# Design review: a nanobody against a BolA family regulator

This site asks a binder to cover hydrophobic side chains on a helical face, accommodate the charged residues around them, and satisfy the backbone of an adjacent strand edge. The target is a BolA family transcriptional regulator from a Legionellales bacterium, and the binder is a 123-residue nanobody.

Target sequence: MIDPRITALKDKLNSAFKPSFLDIIDDSHLHVGHAGAEDNKLHITIRIKAKALDNLKRIQQHKMIYSSMSKEIESHFHAISITIL

Starting nanobody: QVQLVESGGGLVQAGGSLRLSCAASESIGSGYLMGWFRQAPGPEREFVATIGGKVPIMYYRNSVKGRFTISRDNAKNTVYLQMNNMKPEDTAVYYCAAILFDPDSPDDEWEYWGQGTQVTVSS

Computed backbone of the complex, before any changes:
Amino acid sequence: MIDPRITALKDKLNSAFKPSFLDIIDDSHLHVGHAGAEDNKLHITIRIKAKALDNLKRIQQHKMIYSSMSKEIESHFHAISITIL
Amino acid sequence: QVQLVESGGGLVQAGGSLRLSCAASESIGSGYLMGWFRQAPGPEREFVATIGGKVPIMYYRNSVKGRFTISRDNAKNTVYLQMNNMKPEDTAVYYCAAILFDPDSPDDEWEYWGQGTQVTVSS
Repeated sequence: MIDPRITALKDKLNSAFKPSFLDIIDDSHLHVGHAGAEDNKLHITIRIKAKALDNLKRIQQHKMIYSSMSKEIESHFHAISITIL
Repeated sequence: QVQLVESGGGLVQAGGSLRLSCAASESIGSGYLMGWFRQAPGPEREFVATIGGKVPIMYYRNSVKGRFTISRDNAKNTVYLQMNNMKPEDTAVYYCAAILFDPDSPDDEWEYWGQGTQVTVSS
């Protein structure tokens, strides 16, 4: 079962960045028993390749990704690791 | 002005672990983007890991992913870099950096830097 919060985030990132590669991995099972697990928020890893992110400095990459999903971050996710391909 | 002070560097054998700390002179909370960089003898300082935002969001250089973990403790105004399974290639001066995280700002240069702490990994 794919968590609908992950599906919604994937749809939003696809729309915002039109990536050539996008995968979102639910790492929450590796964190069961941590504080995040009690509030039903997810731990995820995003793997993304997008022209809009190519050759940007790390600061700009943070700003663009944060801006595109800030509500989803606060509502559904406890921690996010990002790999830019 | 934010002042950053790194600590925790030293000599470690390959395969060993070390934890770096970066203490900030002011509250850094979720309002700052923080990062670790390193410089070996050579031309440029390279990105290691960054952390920012309320959630947070974390990025890692590919060569350290799975071995290094960035974290923060907002109550102590401190960012950490836990370095496990260290390799001789990790030998460098490690620097902490910060910038006010404003997604609407065009700023894209790290504003504050620490003095650096030497990390040496012996084989």

All structures and changes in binding described here are computed, not measured. Numbering is sequential along each chain and follows no antibody scheme.

At the start, CDR2 pairs with the backbone of target Ile80 and Ile82, while CDR3 lies over the helix bearing target Ile59, His62, Lys63 and Tyr66. Each variant is made from, and compared with, the current lead, initially the starting nanobody.

## The helical face

Binder Ile99, which rests against target Ile59, is mutated to Val. Predicted affinity is essentially maintained, and the lead is unchanged. Valine still reaches target Ile59, so the extra methyl group appears dispensable.

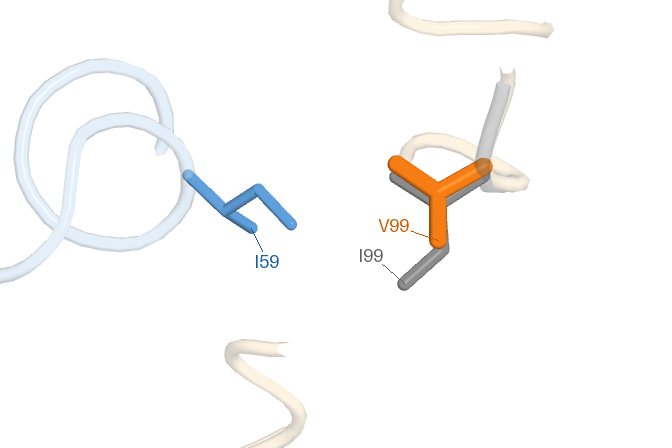
Ile99 to Val beside target Ile59, with the old side chain gray, the new one orange and the target blue. Throughout, dashed lines are the polar contacts of just the one model drawn; the discussion ignores those that don't recur across predictions.

## CDR2 between helix and strand

Binder Ile57, in contact with target Tyr66, Ile73 and Ile82, becomes Tyr. The predicted outcome is a large gain of affinity, and this variant becomes the current lead. Tyrosine lies against target Tyr66, Met69, Glu74 and Ile80 and hydrogen-bonds to Glu74, although binder Val55 loses target Ile73 and His78. A ring with a polar tip probably suits this hydrophobic patch with an acidic rim.

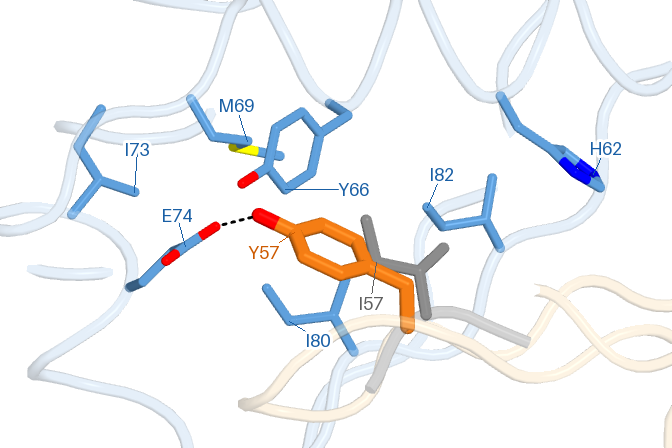
Ile57 to Tyr among target Tyr66, Met69, Glu74 and Ile80.

Binder Pro56, which touches target Ala79 and shares a backbone hydrogen bond with Ile80, is changed to Trp. The substitution reduces modelled affinity. Tryptophan keeps both interactions and adds contact with target His34 and a backbone bond to His78, while binder Val55 loses target Ala79. Proline's rigidity may be worth more than the added contacts.

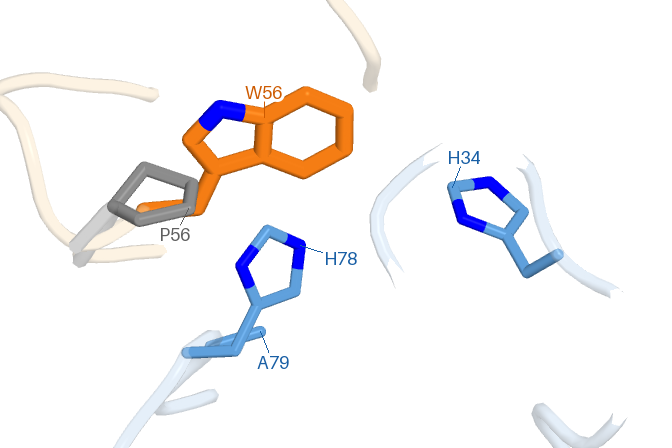
Pro56 to Trp near target His34, His78 and Ala79.

Binder Tyr59, seated against target His62, Ile65, Ile82 and Ile84, becomes His. Our model suggests that this greatly hinders recognition. Histidine meets target Arg58, His62 and Ile82 and hydrogen-bonds to His62, but loses Ile65 and Ile84. The smaller, more polar ring seems a poor match for these isoleucines.

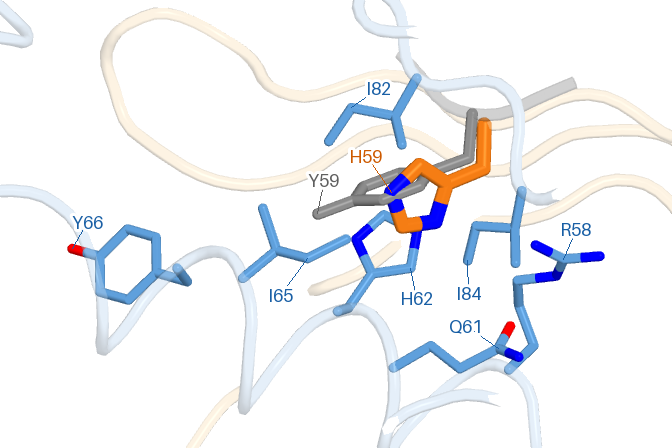
Tyr59 to His among target Arg58, His62, Ile65, Ile82 and Ile84.

Binder Tyr57, which contacts target Tyr66, Met69 and Ile80 and bonds to Glu74, becomes Trp. Per the model, this probably impairs recognition. The indole retains those interactions and adds target Ile65 and Ile82, so the contacts do not explain the loss. Its bulk may fit less comfortably.

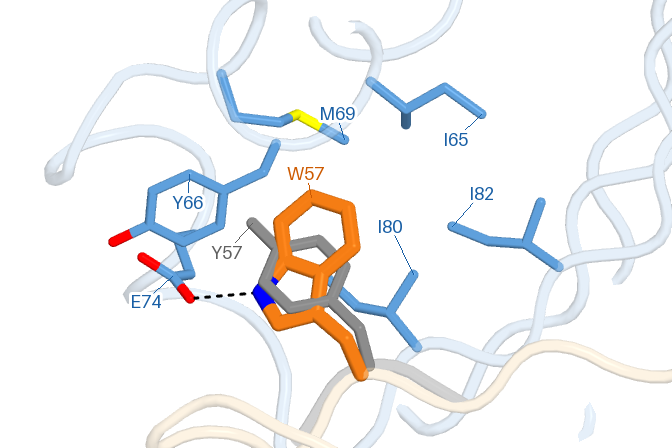
Tyr57 to Trp among target Ile65, Tyr66, Met69, Glu74 and Ile82.

## The basic rim and the strand edge

Binder Asp108, which touches target Gln60 and forms a salt bridge with target Lys57 in the current lead, becomes Trp. Computed affinity decreases sharply. Tryptophan reaches target Ile59, Gln60 and Lys63, but the salt bridge disappears, as does the backbone bond from binder Ser105 to target Lys63. A small acid likely suits this basic rim better.

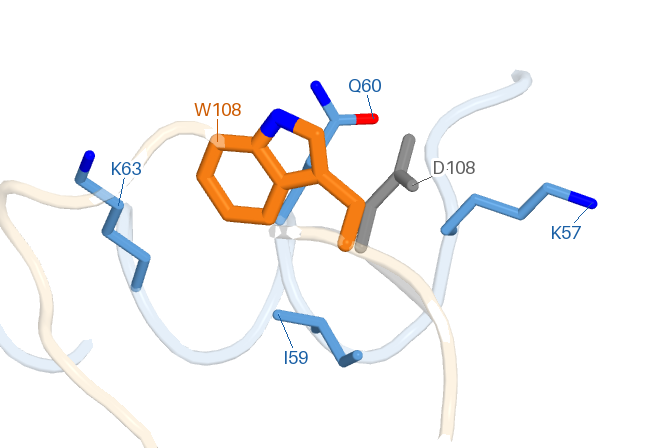
Asp108 to Trp near target Lys57, Ile59, Gln60 and Lys63.

Binder Pro56, next to target Ala79 and backbone-bonded to Ile80, is mutated to Ala. The prediction is a large loss of affinity. Both interactions persist, so the cause may be conformational, with proline holding CDR2 ready for strand pairing.

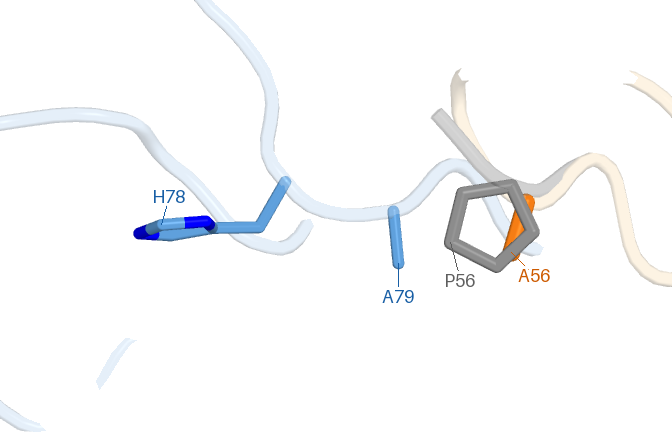
Pro56 to Ala beside target His78 and Ala79.

## Aromatic contacts along the helix

Binder Trp110, which covers target Ile59, becomes Ile. The mutation reduces predicted affinity. Isoleucine makes no stable target contact, and the backbone bonds from binder Ser105 and Asp107 to target Lys63 give way to one from binder Pro106. The ring may help position CDR3.

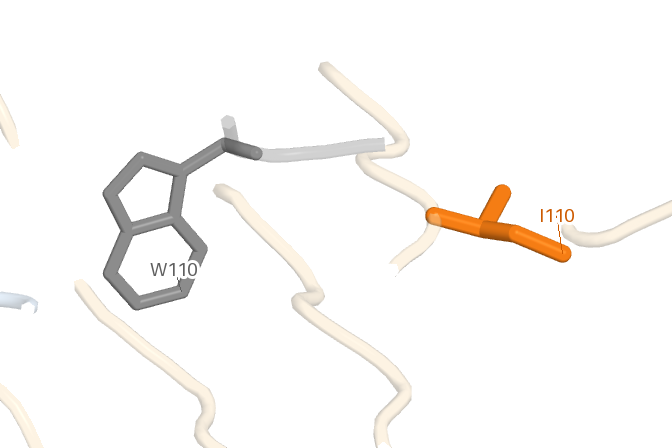
Trp110 to Ile, with the old binder laid onto the new pose and no target residue close enough to draw.

Binder Tyr59, against target His62, Ile65, Ile82 and Ile84, becomes Phe. Our model suggests that recognition is little affected, and the lead keeps Tyr. Phenylalanine contacts target Arg58, Gln61, His62, Ile82 and Ile84, which implies that the ring matters more than the hydroxyl.

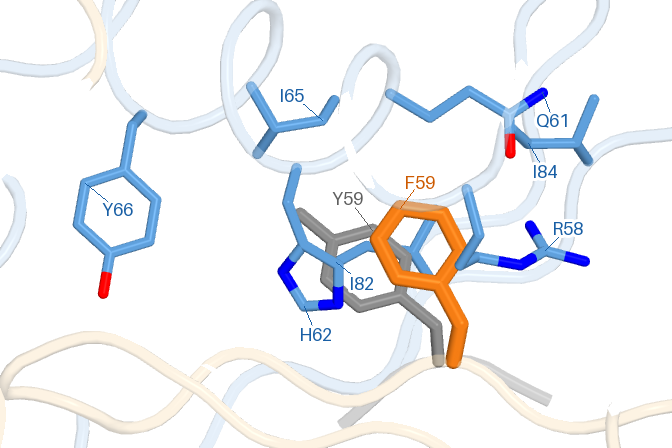
Tyr59 to Phe among target Arg58, Gln61, His62, Ile82 and Ile84.

Binder Tyr59 to Lys replaces the same ring, beside target His62 and the isoleucines, with a flexible cation. Per the model, recognition is probably severely impaired. No reliable pose emerges, so new contacts cannot be assigned. Placing a charge on this largely hydrophobic patch is a plausible cost.

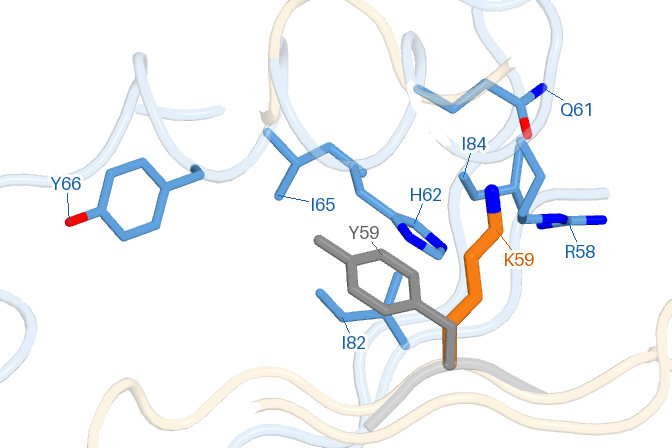
Tyr59 to Lys, laid onto the earlier design's pose, near target His62, Ile65, Ile82 and Ile84.

## The strand edge

Binder Pro56, which lies on target Ala79 and pairs with Ile80, becomes Glu. Predicted affinity falls steeply. Glutamate makes backbone bonds to target His78 and Ile80 but leaves Ala79. As with Trp and Ala, the pairing survives, again pointing to proline's constraint on the backbone.

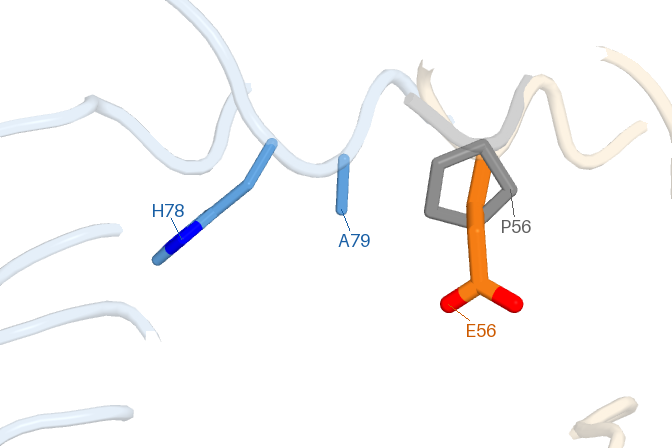
Pro56 to Glu beside target His78 and Ala79.

## CDR3 and CDR1 over the helix

Binder Trp110, resting on target Ile59, becomes Tyr. The predicted outcome is no appreciable change in affinity, and the lead keeps Trp. Tyrosine preserves the contact that isoleucine loses, suggesting that either aromatic ring can span the gap.

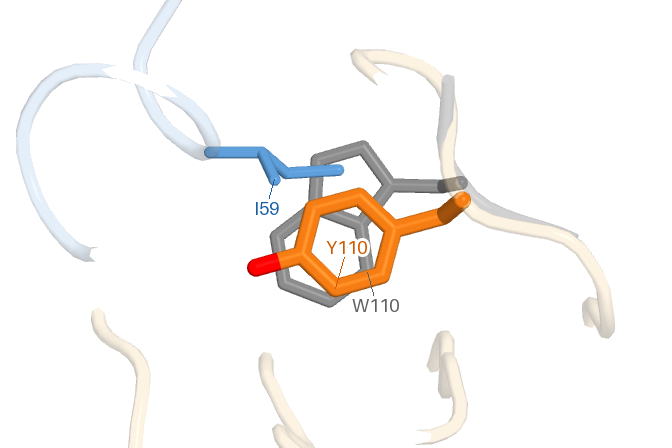
Trp110 to Tyr beside target Ile59.

Binder Phe101, which lies across target His62, Lys63 and Tyr66, becomes Tyr. The substitution lowers computed affinity. The ring keeps target Lys63 and Tyr66 but loses His62, and binder Pro103 leaves target Tyr66. Accommodating the hydroxyl may shift the ring and its loop.

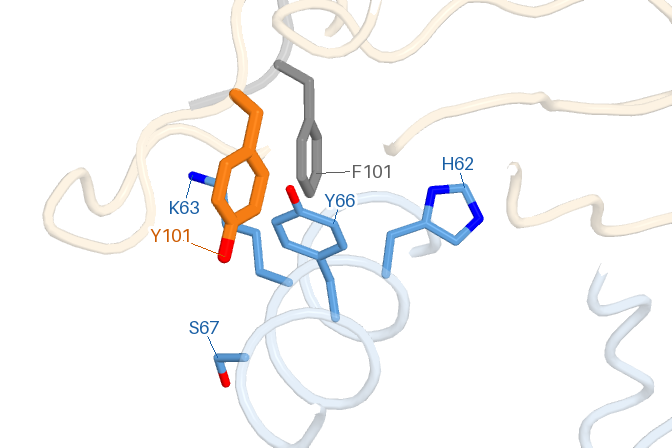
Phe101 to Tyr among target His62, Lys63, Tyr66 and Ser67.

Binder Trp110, over target Ile59, is mutated to Thr. Our model suggests that this strongly hinders recognition. Threonine has no lasting target contact, binder Phe101 loses target His62, and binder Ser105 and Asp107 lose their bonds to target Lys63. A new salt bridge from binder Glu109 to that lysine apparently cannot make up for the missing ring.

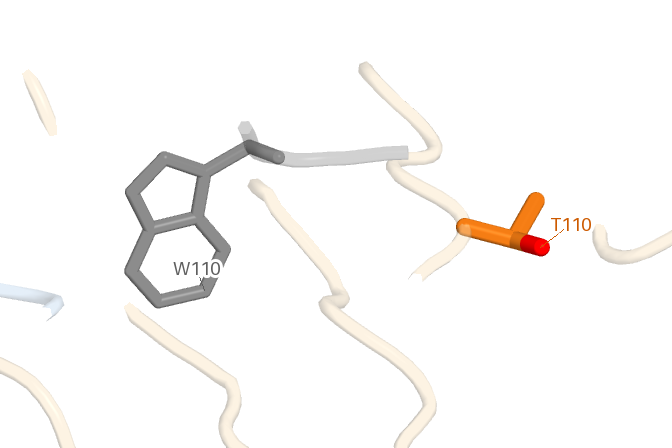
Trp110 to Thr, with the old binder laid onto the new pose and no target residue near enough to show.

Binder Leu33, the CDR1 residue touching target Ile59 and His62, becomes Gly. Per the model, recognition probably suffers greatly. The binder cannot be placed with confidence. Removing the side chain may leave a cavity and loosen the backbone.

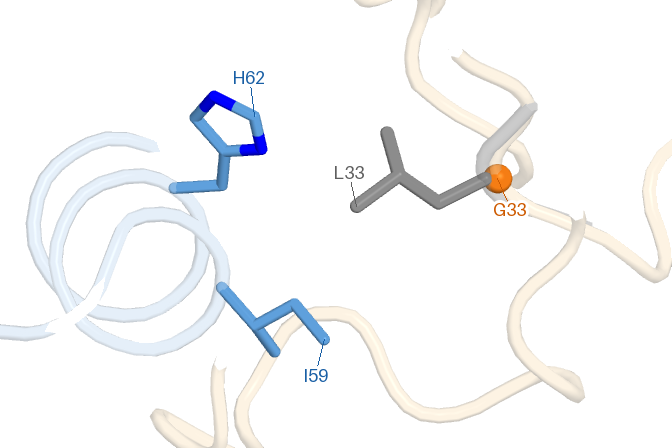
Leu33 to Gly, laid onto the earlier design's pose, near target Ile59 and His62.

## Around target His62 and Tyr66

Binder Tyr57, which meets target Tyr66, Met69 and Ile80 and bonds to Glu74, becomes Met. Modelled affinity decreases. Methionine contacts target Ile65, Tyr66, Met69 and Ile82, with no bond to Glu74. Since Trp keeps that bond and also falls short, tyrosine's advantage probably combines shape and hydrogen bonding.

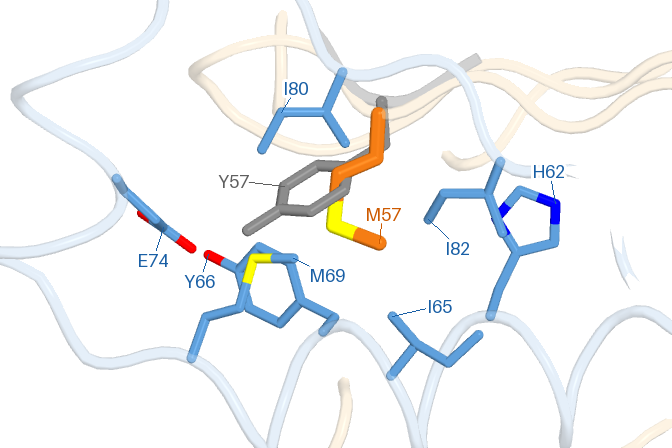
Tyr57 to Met among target Ile65, Tyr66, Met69, Glu74 and Ile82.

Binder Phe101, spanning target His62, Lys63 and Tyr66, becomes Leu. A loss of affinity is predicted. Leucine only grazes target Lys63, and seems to lack the reach and flat face of the phenyl ring.

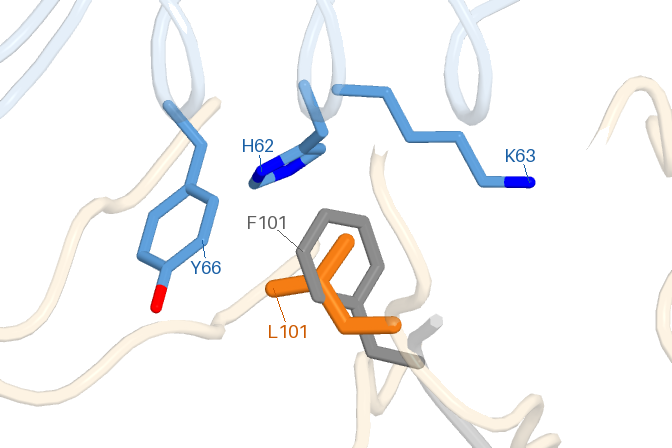
Phe101 to Leu near target His62, Lys63 and Tyr66.

Binder Thr50, which touches and hydrogen-bonds to target His62, becomes Val. The mutation enhances predicted affinity, and this variant becomes the current lead. Valine gives up the bond and rests against target Arg58. The two side chains are similar in shape, so burying the hydroxyl may cost more than its bond returns.

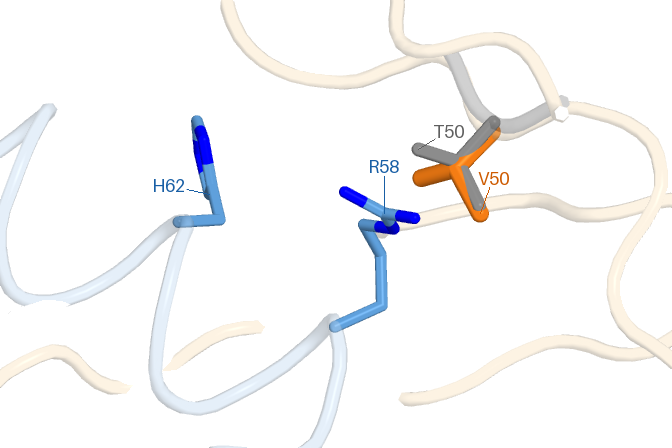
Thr50 to Val beside target Arg58 and His62.

## The whole interface

The best design carries Ile57 to Tyr and Thr50 to Val. It is predicted to bind far better than the starting nanobody, with a confidently modelled interface.

Final sequence: QVQLVESGGGLVQAGGSLRLSCAASESIGSGYLMGWFRQAPGPEREFVAVIGGKVPYMYYRNSVKGRFTISRDNAKNTVYLQMNNMKPEDTAVYYCAAILFDPDSPDDEWEYWGQGTQVTVSS

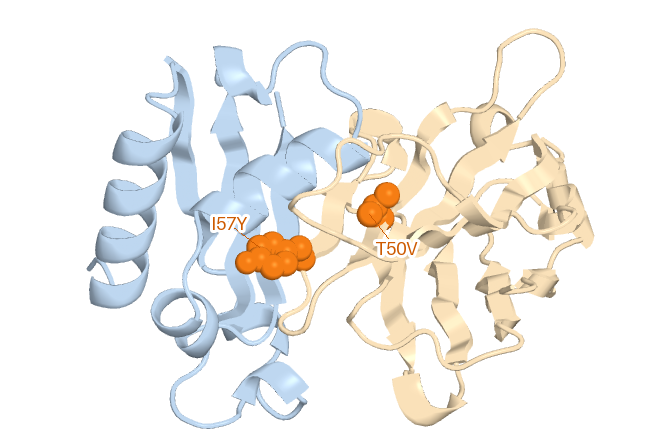
The final complex, with the target pale blue, the binder pale orange, and binder Val50 and Tyr57 as orange spheres.

In CDR2, the predictions favor Pro56 at the start of the strand pairing, Tyr57 reaching target Glu74, and Tyr or Phe at binder position 59 over target Ile82 and Ile84. Nonpolar Val is preferred to Thr at binder position 50.

Over the helix, they favor binder Leu33 and Phe101, Trp or Tyr at 110, and Asp108 facing target Lys57. Binder position 99 accepts Ile or Val.

On the binder, the predictions argue against replacing Pro56, putting Trp or Met at 57, placing His or Lys at 59, removing the side chain at 33, or exchanging Asp108 for Trp. They also disfavor Tyr or Leu at 101 and short, branched residues at 110. Across this site, a side chain's shape and polarity appear to matter more than how many residues it touches.